The target is the arsenic metallochaperone ArsD family protein from Listeria booriae.

Target sequence: MIKLTFFLDSRDSLKQSDEVELELFNSIFDKEFQESYLFVKEEQIVLDAFYLEDSLEPFLKNDEVIRLLKKDGSKALPITLQGEEIISTKKLPSVDDFSKIFDMGISVQYSDEG

Starting nanobody, numbered sequentially along the chain: DVQLVESGGGLVQPGGSLRLSCAASGRTGSIISEGWFRQAPGKEREFIGAIVLRTGLAVYALSEKGRFTISRDNSKNTLYLQMNSLRPEDTAVYYCAALAPRPYTDGVESYWGQGTLVTVSS

Every structure and binding outcome here comes from computation rather than experiment.

## Round 1: Ser110→Phe

Ser110→Phe versus the parent sequence, meaning the best design so far: predicted binding is far weaker. The binder's Ser110, in CDR3, rests against target Phe39, and with phenylalanine in its place no reliable bound arrangement emerges. The ring probably crowds a spot where binder Phe37, Leu99 and Trp112 already surround that target residue. The swap is dropped.

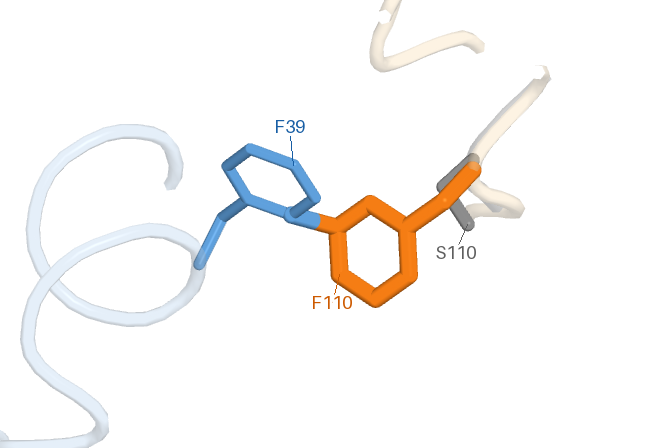
Ser110→Phe beside target Phe39, with the old side chain in gray, the new one in orange and the target in blue. Throughout, dashed lines are the polar contacts of just the one model drawn; the description keeps to bonds found in a majority of the models.

## Round 2: Ile32→Val

Ile32→Val is worth a look, because it severely impairs predicted binding. The shorter CDR1 side chain still touches target Glu32, but binder Val52 and Arg54 stop packing against that glutamate, and binder Ser110 leaves target Phe39. Removing one carbon may be enough to shift how the loops sit. Isoleucine stays.

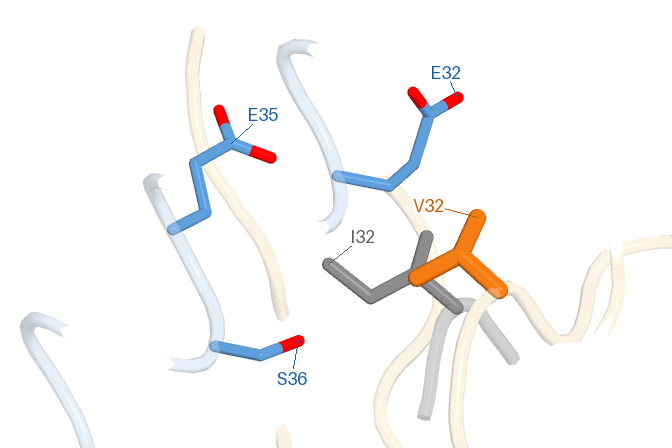
Ile32→Val with target Glu32, Glu35 and Ser36.

## Round 3: Ile32→Leu + Ser33→Asp

A quick pass on Ile32→Leu + Ser33→Asp: the pair seems to hurt modelled binding badly. In the parent's CDR1, Ile32 lies against target Glu32 and Ser33 hydrogen-bonds to target Ser36. The variant cannot be placed with confidence and is discarded. An aspartate may be unwelcome beside this acidic helix, but its effect cannot be separated from that of leucine's different branching.

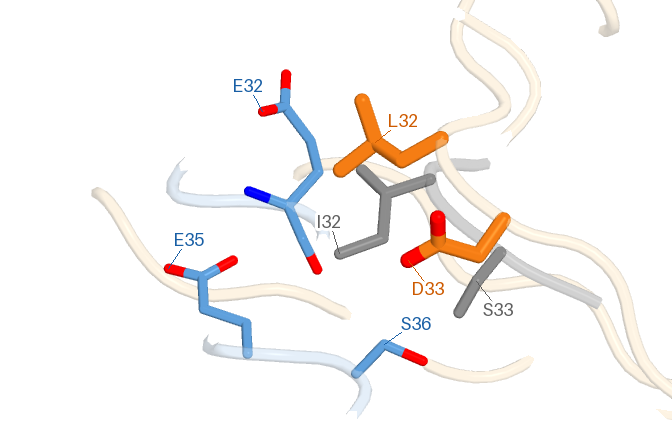
Ile32→Leu + Ser33→Asp with target Glu32, Glu35 and Ser36.

## Round 4: Leu57→Phe

For predicted binding, Leu57→Phe is very harmful. In CDR2, leucine nestles among target Leu24, Phe33 and Val108. Phenylalanine keeps two of these partners but trades Phe33 for the target's polar Glu23 and Ser27. Binder Val52 also loses its packing against target Glu32 and Phe33, as does binder Arg54 against that glutamate. The ring seems too bulky for this hydrophobic patch, and leucine is retained.

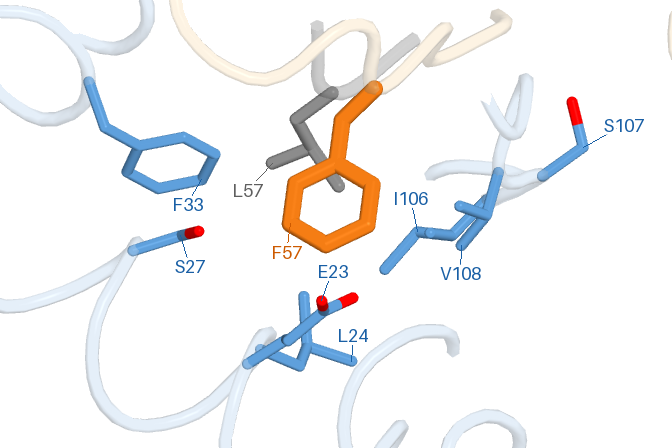
Leu57→Phe among target residues including Glu23, Leu24, Ser27, Phe33 and Val108.

## Round 5: Arg102→Lys

The swap is Arg102→Lys, and the computed verdict is neutral. Neither side chain at this CDR3 position makes a lasting contact with the target, and both are positive, so there is little reason to expect a difference. The parent sequence stands.

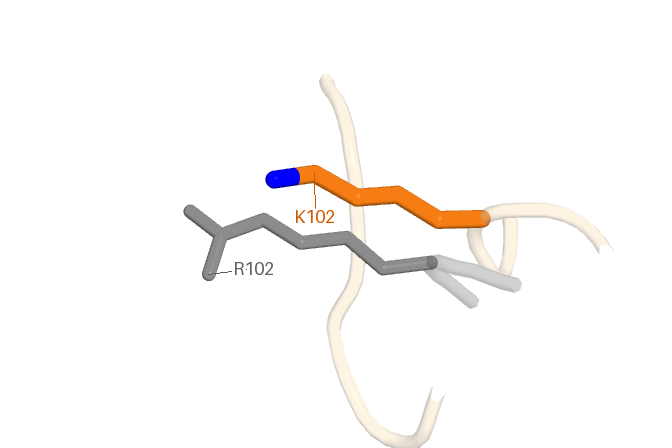
Arg102→Lys, with no target residue near enough to draw.

## Round 6: Leu57→Ile + Leu99→Phe

Here Leu57→Ile + Leu99→Phe sharply lowers predicted binding. In the parent, Leu57 occupies the hydrophobic patch around target Phe33, while Leu99 in CDR3 meets target Ser36 and Phe39. The variant yields no dependable complex and is set aside. Both replacements are still hydrophobic, which suggests a problem of shape, though either or both could be responsible.

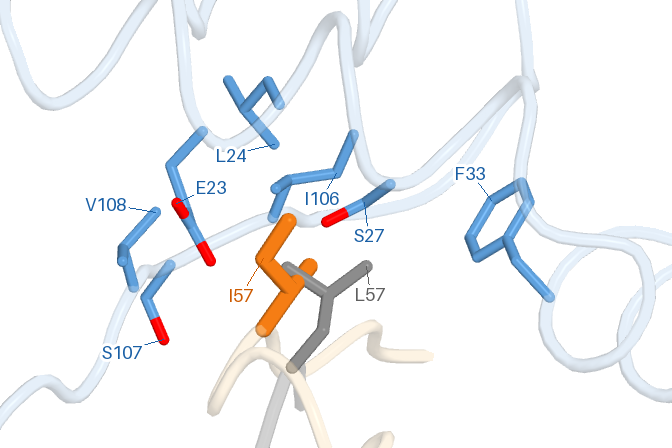
Leu57→Ile among target residues including Leu24, Phe33 and Val108.

## Round 7: Val52→Ile + Ala58→Ile

Val52→Ile + Ala58→Ile versus the parent sequence: predicted binding is stronger. Both sit in CDR2. Ile52 touches target Glu32 and Phe33, as valine does. Ile58 preserves the backbone hydrogen bond to target Ser107 and adds packing against target Gln109. Larger side chains plausibly fill spare room, although neither swap can be credited alone. Both enter the parent sequence.

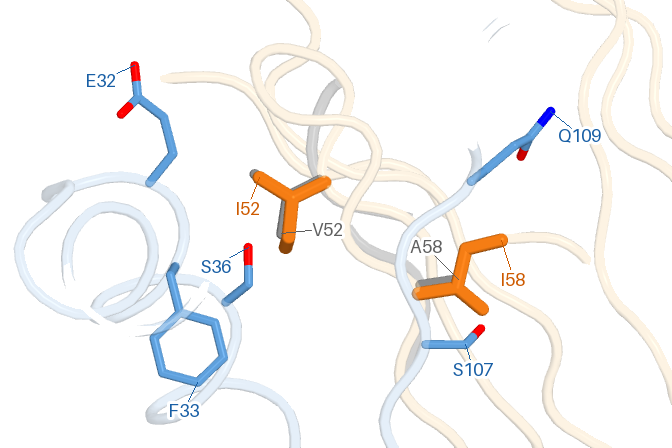
Val52→Ile + Ala58→Ile with target Glu32, Phe33, Ser36, Ser107 and Gln109.

## Round 8: Ile51→Ser + Leu57→Ser

Ile51→Ser + Leu57→Ser is worth a look, because it greatly impairs modelled binding. In the current parent's CDR2, Leu57 touches target Phe33, while Ile51 has no consistent target partner. With two serines, no convincing docked structure is found. One swap removes hydrophobic surface from the interface and the other might loosen the loop's own support. Neither is kept.

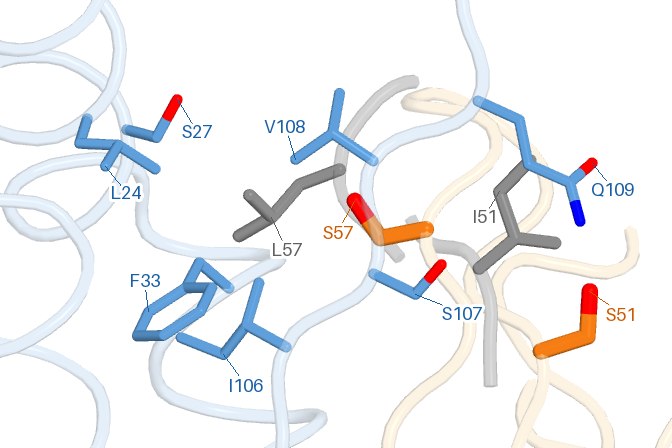
Ile51→Ser + Leu57→Ser near target residues including Leu24, Phe33 and Val108.

## Round 9: Arg54→Thr

A quick pass on Arg54→Thr: it seems binding-neutral in the prediction. This CDR2 arginine forms salt bridges with target Asp30 and Glu32. Threonine instead hydrogen-bonds to the aspartate and still leans on the glutamate. Elsewhere, binder Leu57 picks up target Ile106 and binder Ile58 loses target Gln109. The salt bridges appear replaceable, but with no gain the parent keeps arginine.

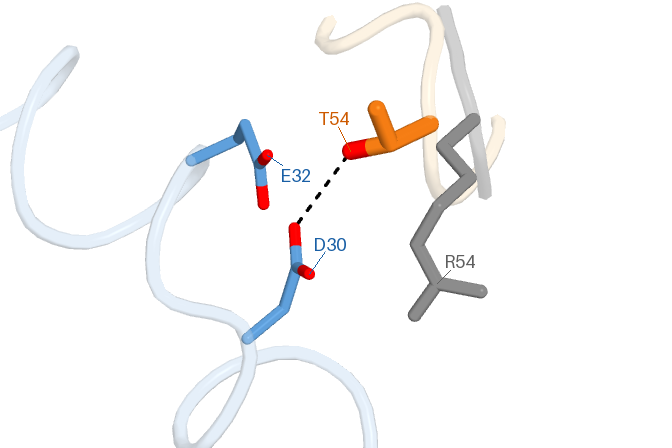
Arg54→Thr with target Asp30 and Glu32.

## Round 10: Pro101→Arg

For predicted binding, Pro101→Arg is beneficial. The CDR3 proline has no stable contact, whereas arginine reaches target Glu35 to form a salt bridge. Binder Leu99 now touches that glutamate too, and binder Asp106 pairs with target Lys31. The arginine also approaches that lysine's positive charge, but the new attractions apparently outweigh the repulsion. The swap is carried forward.

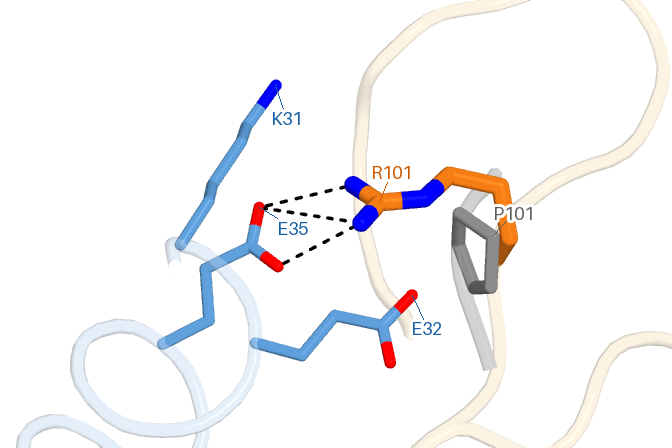
Pro101→Arg with target Lys31, Glu32 and Glu35.

## Round 11: Arg101→His + Val108→Ser

The swaps are Arg101→His + Val108→Ser, and the computed verdict is a loss. Histidine, shorter and mostly uncharged, exchanges the salt bridge to target Glu35 for a hydrogen bond to target Glu32. Binder Asp106 also parts from target Lys31. Position 108 in CDR3 only grazes target Glu35 as either valine or serine, so losing arginine is the likelier cause, though it is not isolated. The parent is unchanged.

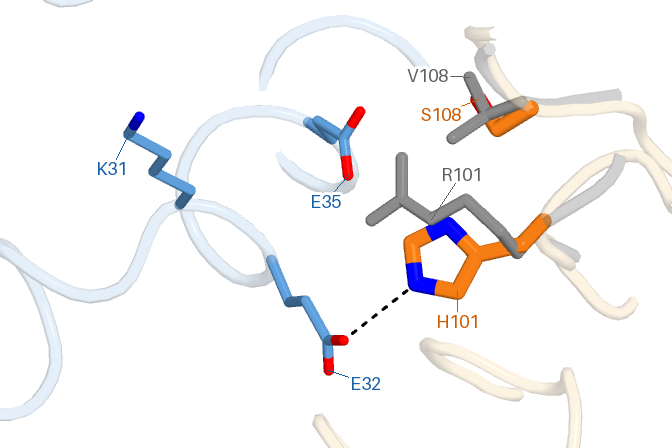
Arg101→His + Val108→Ser with target Lys31, Glu32 and Glu35.

## Round 12: Arg54→Pro

Here Arg54→Pro keeps predicted binding steady. Arginine's salt bridge to target Asp30 gives way to proline resting against target Glu32. Together with the threonine result, this suggests that binder position 54 does not need a charge. Arginine remains in the parent.

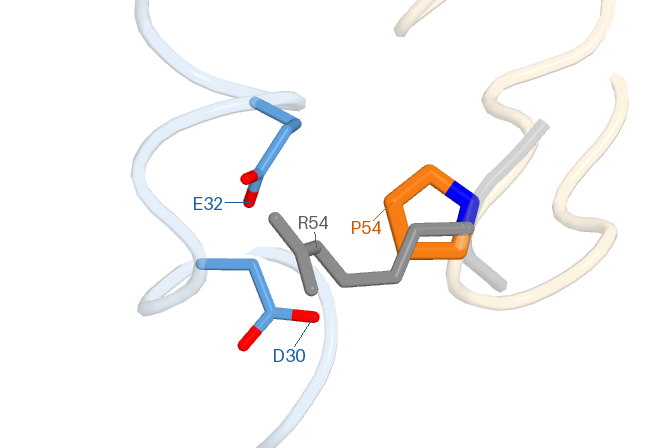
Arg54→Pro with target Asp30 and Glu32.

## Round 13: Leu99→Val

Leu99→Val versus the parent sequence: modelled binding is far weaker. The CDR3 leucine spans target Glu35, Ser36 and Phe39, but valine reaches only Phe39. The bridge from binder Asp106 to target Lys31 also goes, and new packing of binder Arg54 against target Glu32 does not compensate. Leucine's reach along the helix appears to matter, and it stays.

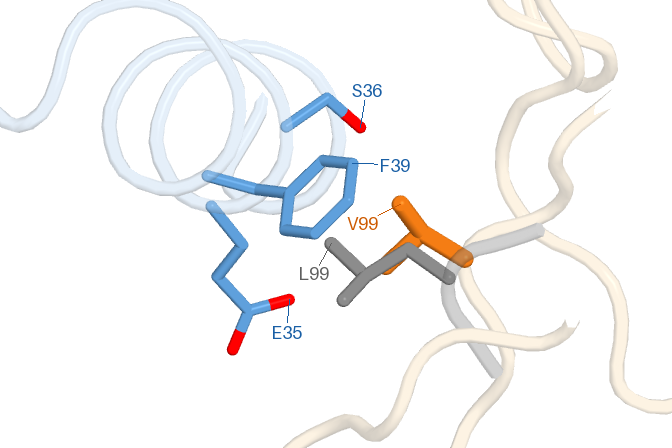
Leu99→Val with target Glu35, Ser36 and Phe39.

## Round 14: Asp106→Gly

Asp106→Gly is worth a look, because it hardly moves predicted binding. Glycine removes the CDR3 salt bridge to target Lys31, and binder Leu99 slips off target Glu35. Meanwhile, binder Thr55 and Leu57 gain contact with target Asp30 and Ser27, respectively. Either the bridge contributes little or those gains offset it, so its loss alone is a poor explanation for rounds 11 and 13. The parent keeps aspartate.

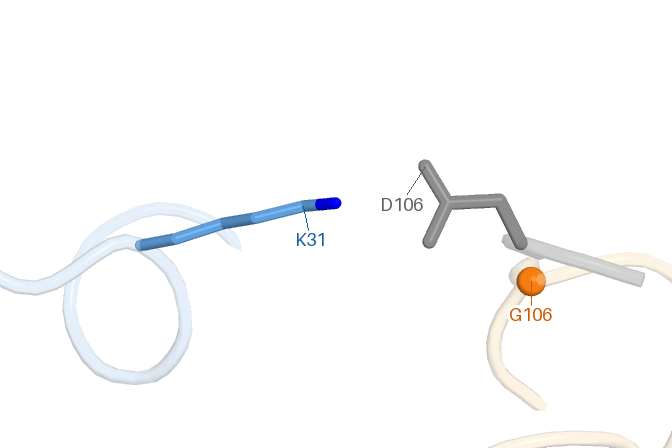
Asp106→Gly with target Lys31.

## Round 15: Ile32→Arg

A quick pass on Ile32→Arg: it seems to hurt predicted binding. Arginine maintains the CDR1 packing against target Glu32 and adds a salt bridge to it. However, binder Leu99 loses target Glu35 and binder Asp106 loses target Lys31. The same two losses are tolerated in round 14, so the contacts do not fully explain the decline. Isoleucine is retained.

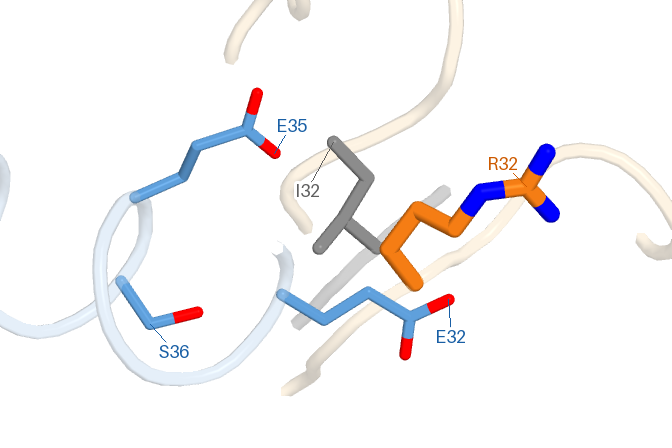
Ile32→Arg with target Glu32, Glu35 and Ser36.

## Round 16: Thr55→Val

For modelled binding, Thr55→Val is beneficial. The CDR2 threonine only brushes target Ser27 and Asp30, while valine, with a methyl in place of the hydroxyl, settles against both. Binder Arg54 gains packing with target Glu32, binder Leu57 reaches target Ser27, and framework Asn74 hydrogen-bonds to target Asp112, although binder Leu99 loses target Ser36. A less polar side chain may shed water more easily and let the loop sit closer. The swap is kept.

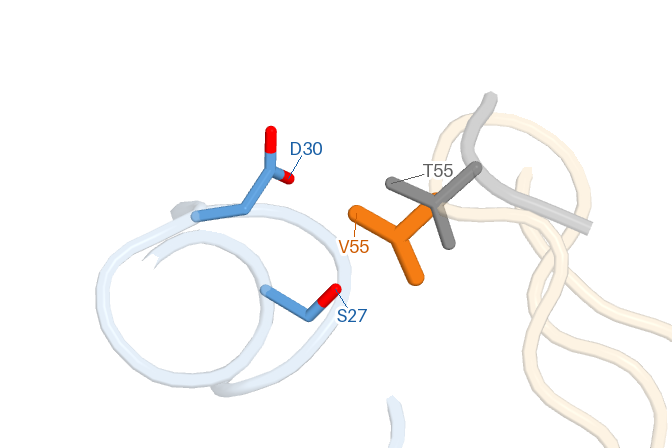
Thr55→Val with target Ser27 and Asp30.

## What the target favors

The best design carries Val52→Ile + Thr55→Val + Ala58→Ile + Pro101→Arg. It is predicted to bind far better than the start, with a confidently modelled interface.

Final sequence: DVQLVESGGGLVQPGGSLRLSCAASGRTGSIISEGWFRQAPGKEREFIGAIILRVGLIVYALSEKGRFTISRDNSKNTLYLQMNSLRPEDTAVYYCAALARRPYTDGVESYWGQGTLVTVSS

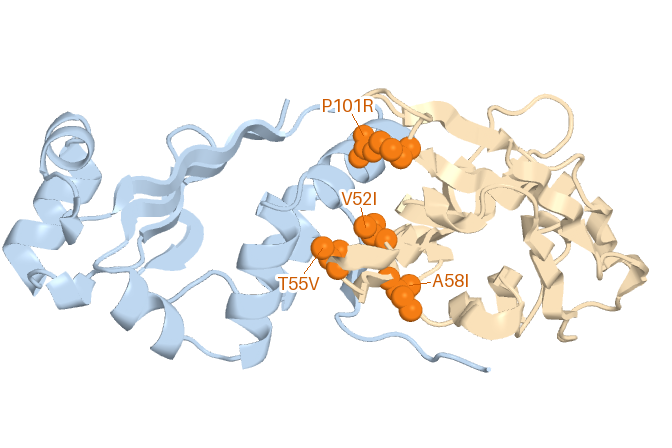
The whole final complex, with the target in pale blue, the binder in pale orange and side chains that differ from the start as orange spheres.

The predictions favor closely fitted hydrophobic side chains against the target's helices. Binder Leu57 suits the patch of target Leu24, Phe33 and Val108, with binder Ile52 and Val55 packing nearby. Isoleucine is preferred at binder position 32, beside the Ser33 that hydrogen-bonds to target Ser36. Target Phe39 is surrounded by binder Phe37, Ala97, Leu99, Ser110 and Trp112, where the models favor leucine's length at 99 and a small residue at 110.

Along the target's strand, binder Ile58 and Tyr60 make backbone hydrogen bonds to target Ser107 and Gly105, while binder Phe47, Val59 and Leu62 cover target Met104. Framework residues 71 to 74 meet the target's tail from Tyr110 to Glu113. Most of these positions are never varied, so their importance is inferred from the structure alone.

Charge is favored selectively. Arginine at binder position 101, facing target Glu32 and Glu35, improves predicted binding, whereas the charges at binder positions 54 and 106 can each be removed at little cost. The predictions argue against aromatic bulk at binder positions 57 and 110, against shortening 32 or 99, and against giving up Ile32 for the sake of an extra salt bridge.